The target is a DUF6292 family protein from Pseudonocardiaceae, or possibly one domain of it. Its site combines the face of a helix near the N-terminus with neighbouring strands and loops, offering a mix of nonpolar and charged side chains.

Target sequence: MRPDSSHAEARALRVYVEAVAAAVGVESTAAWQEYGPPSSAYVALADLMPDDRLLMLQWNNEDGWALAVEPAGVEPPVILAAWPERVFLTPADLAAEVRRALTPRVTVAVPVSAGEKPRAG

The starting design is a 74-residue minibinder: NRKPMTEEEFYATFDWMREILKEEAEEEAEEAGEEITEEEIEEFIEEVFEGMFNLVKKMFEKYNKEVAKELAAQ

Structure prediction before any mutation:
Amino acid sequence: MRPDSSHAEARALRVYVEAVAAAVGVESTAAWQEYGPPSSAYVALADLMPDDRLLMLQWNNEDGWALAVEPAGVEPPVILAAWPERVFLTPADLAAEVRRALTPRVTVAVPVSAGEKPRAG
Amino acid sequence: NRKPMTEEEFYATFDWMREILKEEAEEEAEEAGEEITEEEIEEFIEEVFEGMFNLVKKMFEKYNKEVAKELAAQ
Repeated sequence: MRPDSSHAEARALRVYVEAVAAAVGVESTAAWQEYGPPSSAYVALADLMPDDRLLMLQWNNEDGWALAVEPAGVEPPVILAAWPERVFLTPADLAAEVRRALTPRVTVAVPVSAGEKPRAG
Repeated sequence: NRKPMTEEEFYATFDWMREILKEEAEEEAEEAGEEITEEEIEEFIEEVFEGMFNLVKKMFEKYNKEVAKELAAQ
């Protein structure tokens, strides 16, 4: 039986999002997706911020994946990382990007002590 | 920025789905008390890949339209 386009697309999205959940180490019940205009997805992560705030992955068909801290109130989510140019990252690549974003990193805020007054161009 | 994906790039990029879809087809058949052939599994996989390809294609088409609108609005 050949499914129509919307059924096949919805199933493909579900399989993709469930694979993402598995790749980031959570059960499929921690992931949600909704096919439609717009299509979207959400994955609740097992990792927590040091202050115990929940982490999540968000996806939609326009913006791709973003790693975010779930807000405590009415504020918008805090975006930790986003990959807008790669809307359909493979589950393995996304898991690697998430681990990289959550690993403590050397900031680019290293003081610029030499050449403190660059020439005006 | 975003480049359209060729059909060959698409199938290479989503090849990992094949084993997942095979397991899903086998589980559905087992729950229904039915046997499923390798040919039927491959047909199922191909239909889902067609759905994924259309989903990806629609997103690139929409993205390109939005970029064109923003450029024209300048």

All structures and binding effects described here are computed, with none measured. The binder's first helix meets target Val15, Tyr16, Arg11 and Arg14, while its second runs past target Glu9, Ala12 and Leu13 toward Trp59. Both reach target Phe88. Every mutation is in the binder, and each design is built from and compared with the working design, the best one so far.

The first design pairs I20L with F44Y. Ile20, in the first helix, grazes target Val15 and Ala19, and Phe44, in the second, rests against target Arg11. The pair is expected to make little difference and is not kept. Leu20 grazes only Ala19, while Tyr44 keeps the Arg11 contact and adds a hydrogen bond. That bond may gain little over the ones arginine already makes with water.

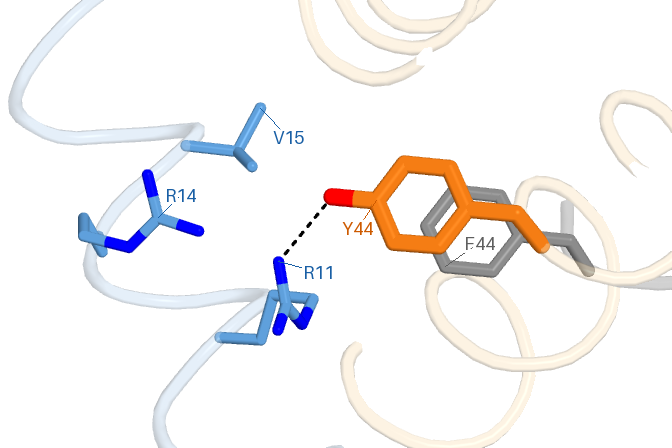
F44Y beside target Arg11, Arg14 and Val15, with the old side chain in gray, the new one in orange and target residues in blue. These views use one predicted model apiece and draw its polar contacts as dashes; some don't hold up in repeat predictions, and the text doesn't count them.

E24D and L55M alter one residue in each helix. Glu24 forms salt bridges with target Arg11 and Arg14, and Leu55 sits among target Glu9, Leu13, Tyr35 and Phe88. Together they are expected to hurt, and both are dropped. The binder cannot be placed reliably. Aspartate has less reach and methionine is more flexible than branched leucine, but their effects cannot be separated here.

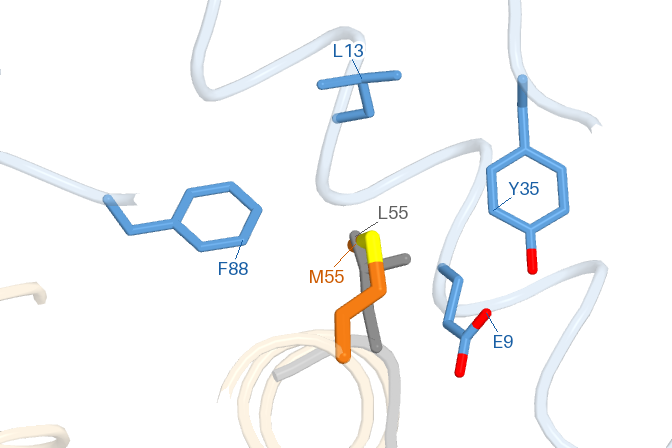
L55M with target Glu9, Leu13, Tyr35 and Phe88.

F49K and M52N both fall in the second helix, where Phe49 has no consistent target contact and Met52 lies against target Ala12 and Phe88. This combination is expected to hurt badly and is discarded. No dependable binding mode emerges. A short, polar asparagine probably covers that nonpolar patch poorly, though losing Phe49 could also disturb the binder's own core.

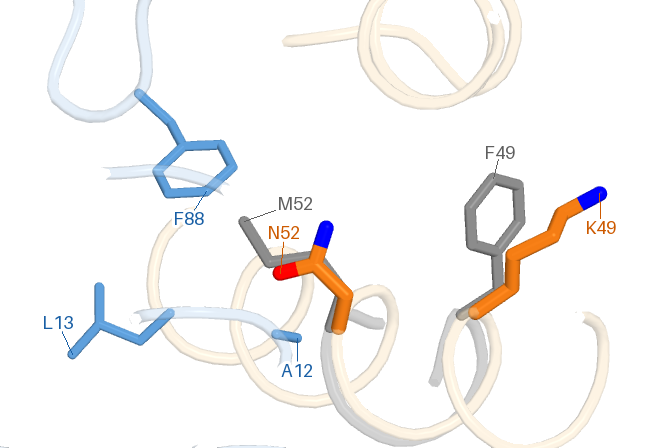
M52N and F49K with target Ala12, Leu13 and Phe88.

V48F enlarges a second-helix residue that touches target Arg11 and Ala12. It is expected to hurt, so valine stays. The modelled arrangement becomes uncertain, perhaps because the two helices approach too closely here to admit an aromatic ring.

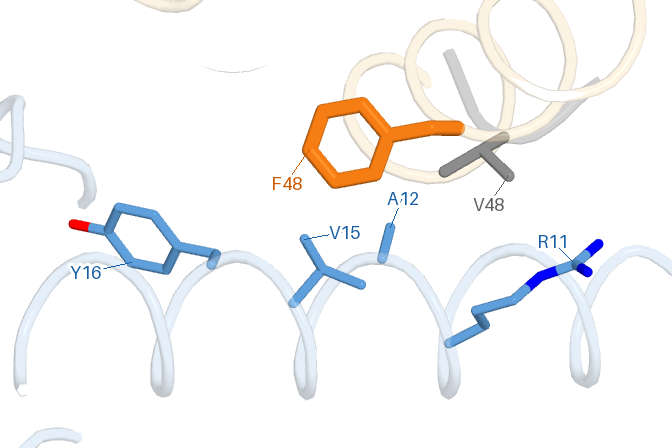
V48F with target Arg11, Ala12, Val15 and Tyr16.

L55H, on its own, replaces the leucine that contacts target Glu9, Leu13, Tyr35 and Phe88. The design is expected to hurt binding severely and is set aside. It yields no trustworthy complex. A flat, polar imidazole is likely a poor substitute for an aliphatic side chain in this largely nonpolar pocket.

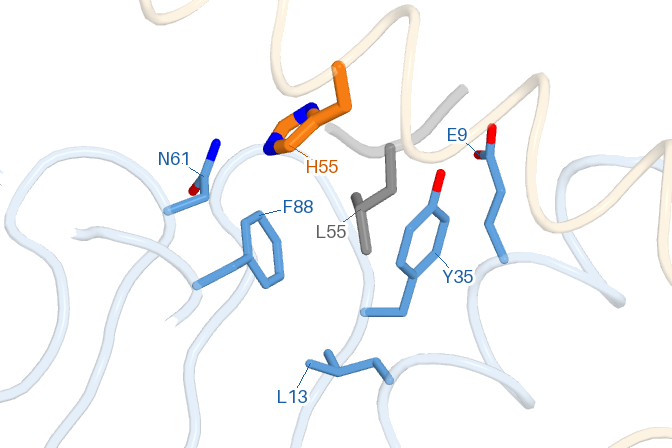
L55H with target Glu9, Leu13, Tyr35, Asn61 and Phe88.

The next design combines R2Q and N54D. Arg2, in the N-terminal loop, hydrogen bonds to the backbone of target Glu62 and Pro84, and Asn54, in the second helix, touches target Glu9. These mutations are expected to hurt, and neither is retained. The binder's position is left in doubt. One removes a positive charge near acidic target residues and the other sets a negative charge beside Glu9, so either could be responsible.

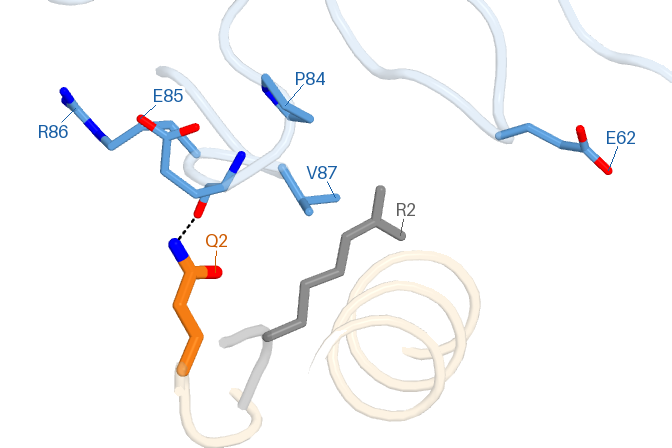
R2Q with target Glu62, Pro84, Glu85, Arg86 and Val87.

W16Y comes with G51H. Trp16, in the first helix, spans target Tyr16, Ala19, Thr90 and Pro91, while Gly51, in the second, just brushes target Ala8, Glu9 and Ala12. The two are expected to hurt and go no further. There is no reliable structure to inspect. Tyrosine may cover less surface than tryptophan, or histidine may crowd a gap that glycine leaves open.

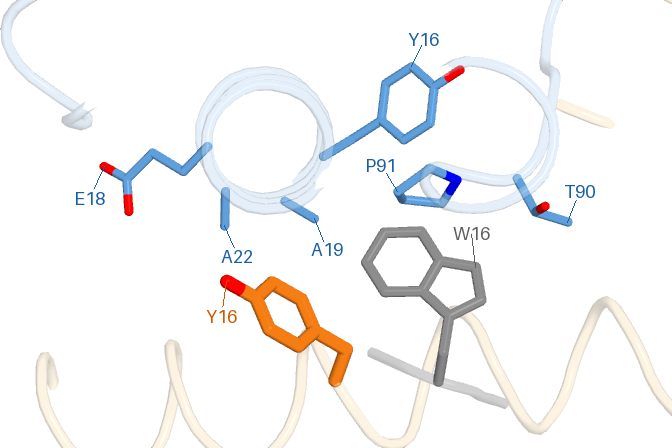
W16Y with target Tyr16, Ala19, Thr90 and Pro91.

N54F puts an aromatic ring in place of the asparagine next to target Glu9. It is expected to help greatly and becomes the working design. Phe54 still touches Glu9, but the binder shifts. Binder Thr13 now meets target Phe88, and binder Leu55 reaches target Trp59 and makes a backbone hydrogen bond with target Asn61. Binder Leu21 loses target Val15, binder Val56 leaves Phe88, and binder Lys58 gives up its salt bridge to Glu9. The gain may come from this reseating, since the ring finds no new partner itself.

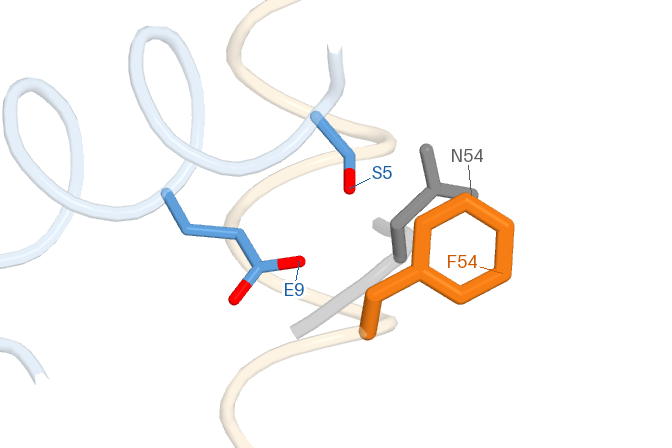
N54F with target Ser5 and Glu9.

V56H changes a second-helix valine that, in the working design, leans on target Trp59. The mutation is expected to hurt considerably and is not adopted. No convincing placement is found, which suggests that a larger, polar ring fits poorly among the nonpolar groups here.

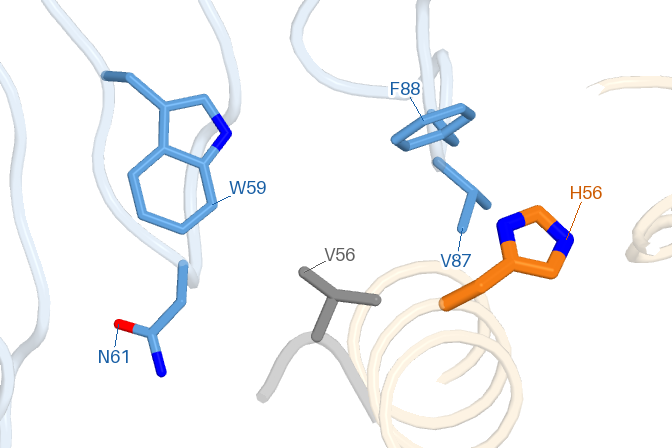
V56H laid onto the earlier design's pose, with target Trp59, Asn61, Val87 and Phe88.

F10Y adds a hydroxyl to a first-helix ring lying against target Val87 and Phe88. This is expected to hurt, and the working design is unchanged. Tyr10 keeps both contacts, while binder Val56 loses target Trp59. The contacts give no clear cause, though extra bulk and polarity may be unwelcome beside two nonpolar residues.

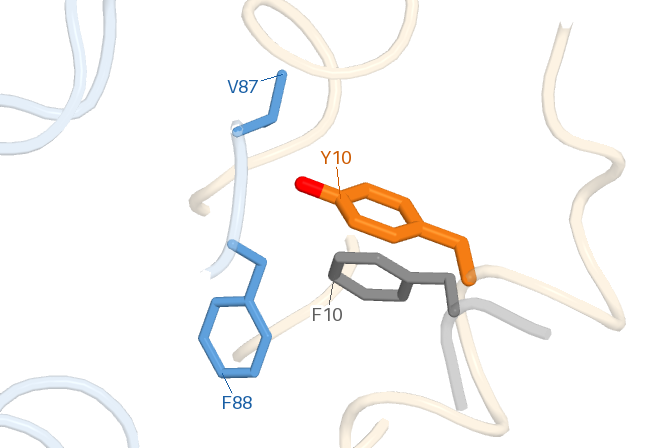
F10Y with target Val87 and Phe88.

Y63S shortens a residue late in the second helix that covers target Val87. It is expected to hurt a great deal, so tyrosine remains. Ser63 only skims target Glu62. Binder Val56 gains target Phe88, but binder Thr13, Met52 and Leu55 lose target Phe88, Tyr16 and Leu13, respectively. The ring probably braces this end of the interface, and its removal loosens the fit further along.

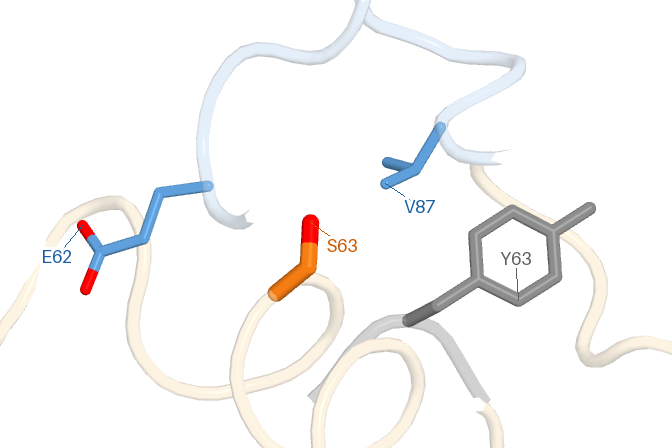
Y63S with target Glu62 and Val87, the old binder laid onto the new pose.

R2Y replaces the loop arginine, which by now makes only glancing contact with target Glu85. The design is expected to hurt substantially and is dropped. Tyr2 lies more firmly against Glu85, yet binder Thr13 loses target Phe88 and binder Trp16 loses target Thr90. Arginine's charge may suit this acidic edge, and a new peripheral contact seems poor compensation for those lost in the first helix.

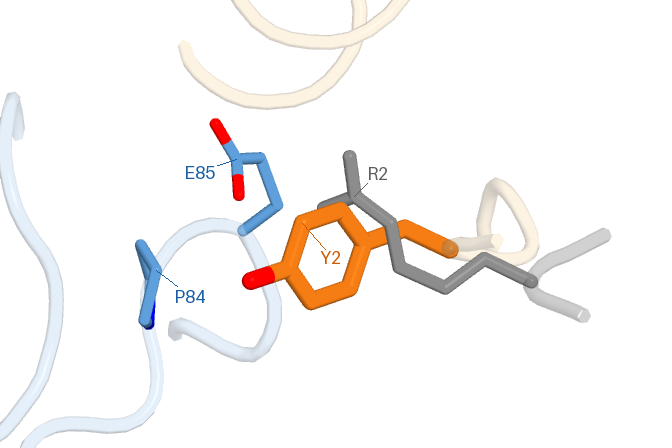
R2Y with target Pro84 and Glu85, the old binder laid onto the new pose.

F10L exchanges the ring against target Val87 and Phe88 for an aliphatic side chain. It is expected to help and joins N54F in the working design. Leu10 touches both residues only lightly. Binder Val56 loses target Trp59, just as with F10Y, so that loss does not explain the opposite outcomes. Leucine ranks above phenylalanine and tyrosine below it, suggesting that a smaller nonpolar residue lets the surroundings settle more comfortably.

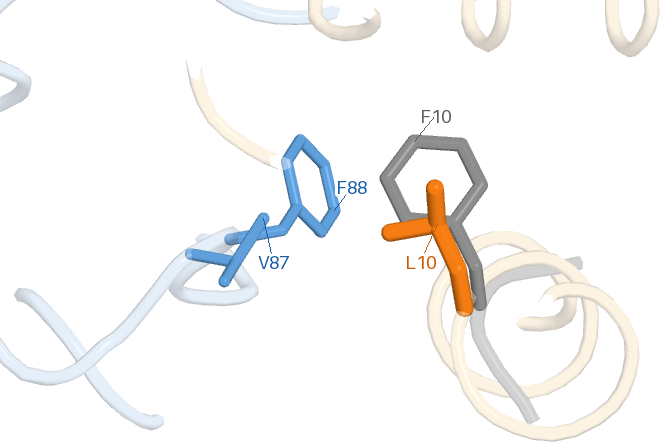
F10L with target Val87 and Phe88.

V56T and M59Q make two second-helix residues more polar. Val56 now contacts target Phe88, and binder Met59 stretches across target Trp59, Asn61 and Glu62. The pair is expected to hurt sharply and is not kept. Thr56 holds on to Phe88, but Gln59 leaves Trp59 and merely brushes target Asn61, Glu62, Pro84 and Val87. Binder Phe60 also loses Val87. Weaker nonpolar packing is a likely cause, although neither mutation is tested alone.

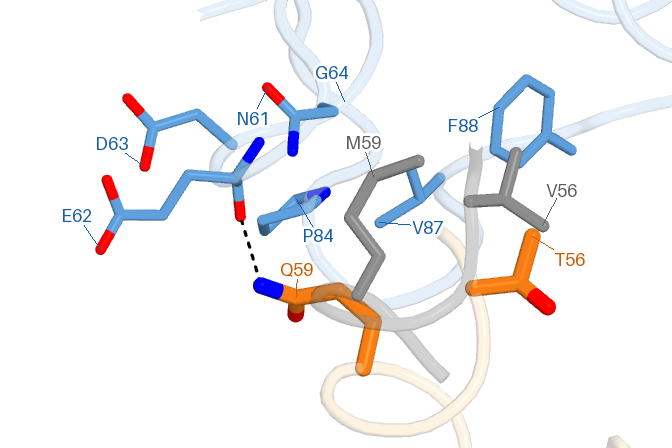
M59Q and V56T with target Asn61, Glu62, Pro84, Val87 and Phe88.

T13Q is combined with F54N, which restores the starting asparagine. Thr13, in the first helix, touches target Phe88, and Phe54 touches target Glu9. Together they are expected to help, giving a working design that carries F10L and T13Q. Both new residues keep the same partners, and binder Phe60 loses target Val87, so the contacts do not account for the gain. Glutamine may suit the helix and Phe88 better than threonine, but the credit cannot be divided. Phe54, for all its earlier benefit, appears dispensable in this setting.

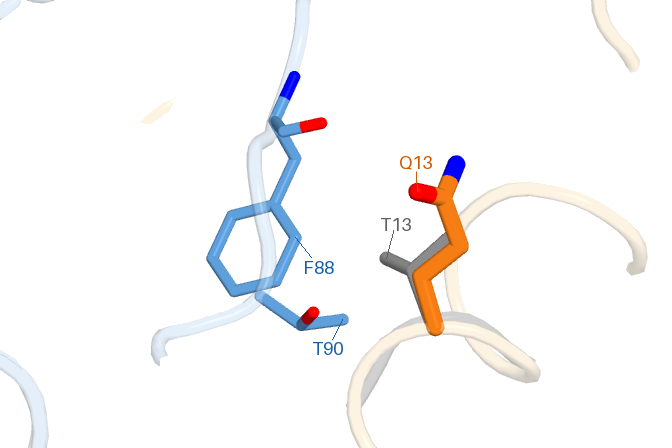
T13Q with target Phe88 and Thr90.

Q13I makes the residue beside target Phe88 branched and nonpolar. It is expected to hurt heavily, and glutamine is retained. The binder shifts, with Ile13 meeting target Thr90 instead. Binder Met5 moves from target Val87 to Phe88, which binder Val56 also gains, while binder Phe14 loses Phe88 and binder Trp16 loses target Tyr16. Isoleucine, like threonine, branches close to the backbone, and that shape may fit less well than a flexible, unbranched chain.

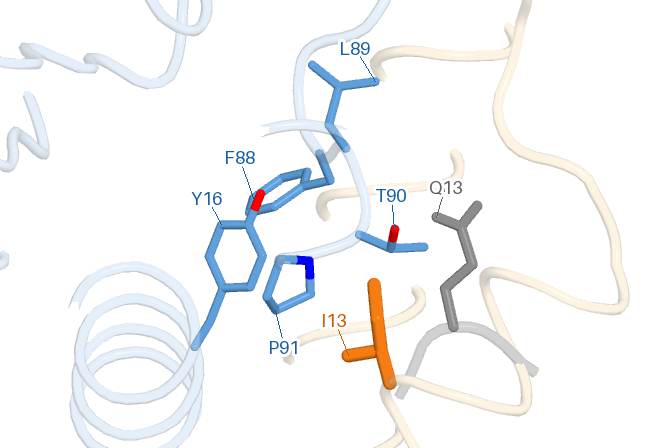
Q13I with target Tyr16, Phe88, Thr90 and Pro91, the old binder laid onto the new pose.

E24S removes a first-helix charge that pairs with target Arg14 but also lies near target Glu18. The mutation is expected to leave binding about the same and is not carried forward. Ser24 makes no lasting target contact, and binder Met59 loses target Trp59. The lost attraction and the relieved repulsion may roughly cancel. This also hints that L55M was the costlier partner of E24D, though aspartate was never tested alone.

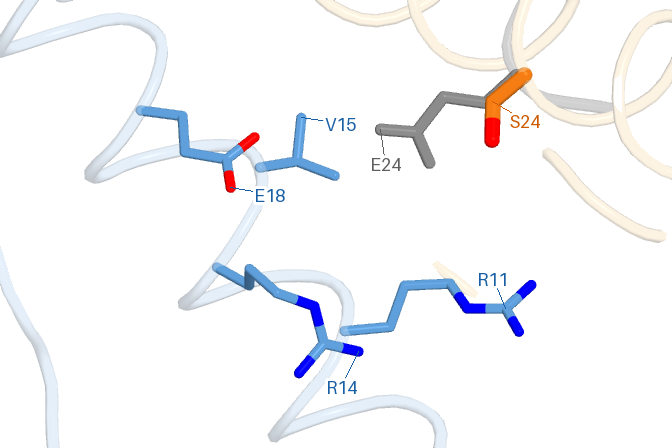
E24S with target Arg11, Arg14, Val15 and Glu18.

L55K introduces a positive charge where leucine contacts target Glu9, Ala12, Leu13 and Tyr35. It is expected to hurt markedly, so leucine stays. The complex can no longer be modelled with confidence. Despite the nearby Glu9, burying a charge here is probably costly. With the histidine and methionine designs, this points to a pocket that prefers leucine's shape as well as its nonpolar character.

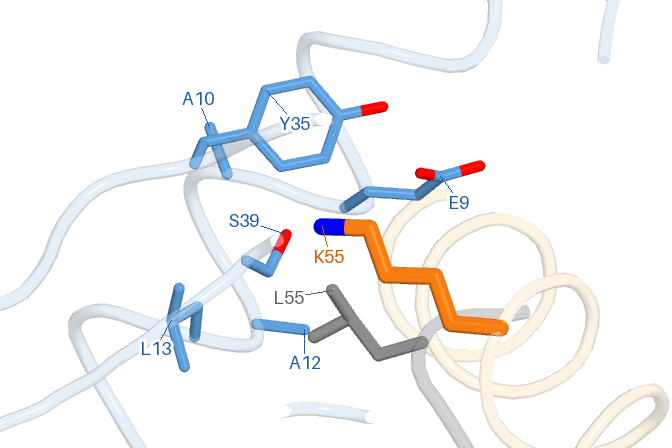
L55K laid onto the earlier design's pose, with target Glu9, Ala12, Leu13 and Tyr35.

The best design overall is the one made by T13Q and F54N. It differs from the start only by F10L and T13Q, has a confidently modelled interface, and is predicted to bind far better than the starting design.

Final sequence: NRKPMTEEELYAQFDWMREILKEEAEEEAEEAGEEITEEEIEEFIEEVFEGMFNLVKKMFEKYNKEVAKELAAQ

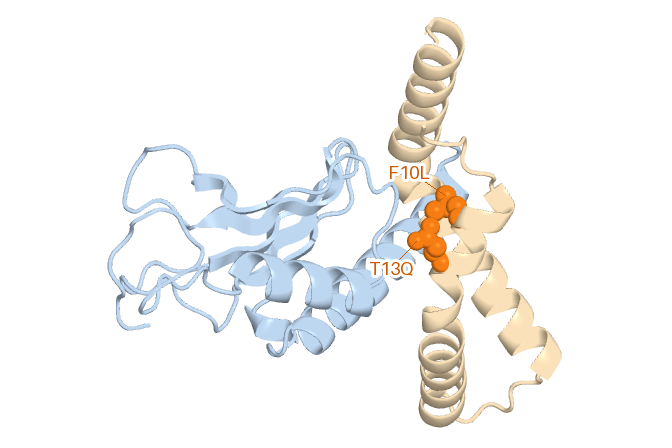
The whole final complex, with the target in pale blue, the binder in pale orange and side chains that differ from the start as orange spheres.

Against this target, the predictions favor a closely fitted, mostly nonpolar interface. In the binder's second helix, they support leucine at 55 against target Ala12, Leu13 and Tyr35, small nonpolar residues at 48 and 56, and a large ring at 63 over target Val87. In the first helix, they favor a modest aliphatic residue at 10 and glutamine over isoleucine at 13, beside target Phe88. Binder Trp16, Met52 and Met59 also make broad contacts and look worth keeping, although each was changed only alongside another mutation.

The edges appear more tolerant. Binder position 44 accepts either ring tested, Glu24 can give up its salt bridge, and the value of phenylalanine at 54 seems to depend on the rest of the design. Arginine is still preferred to tyrosine at 2. The predictions argue against polar or charged residues at 55, bulky rings at 48 and 56, tyrosine at 10 and a small side chain at 63, and against assuming that an added contact means tighter binding.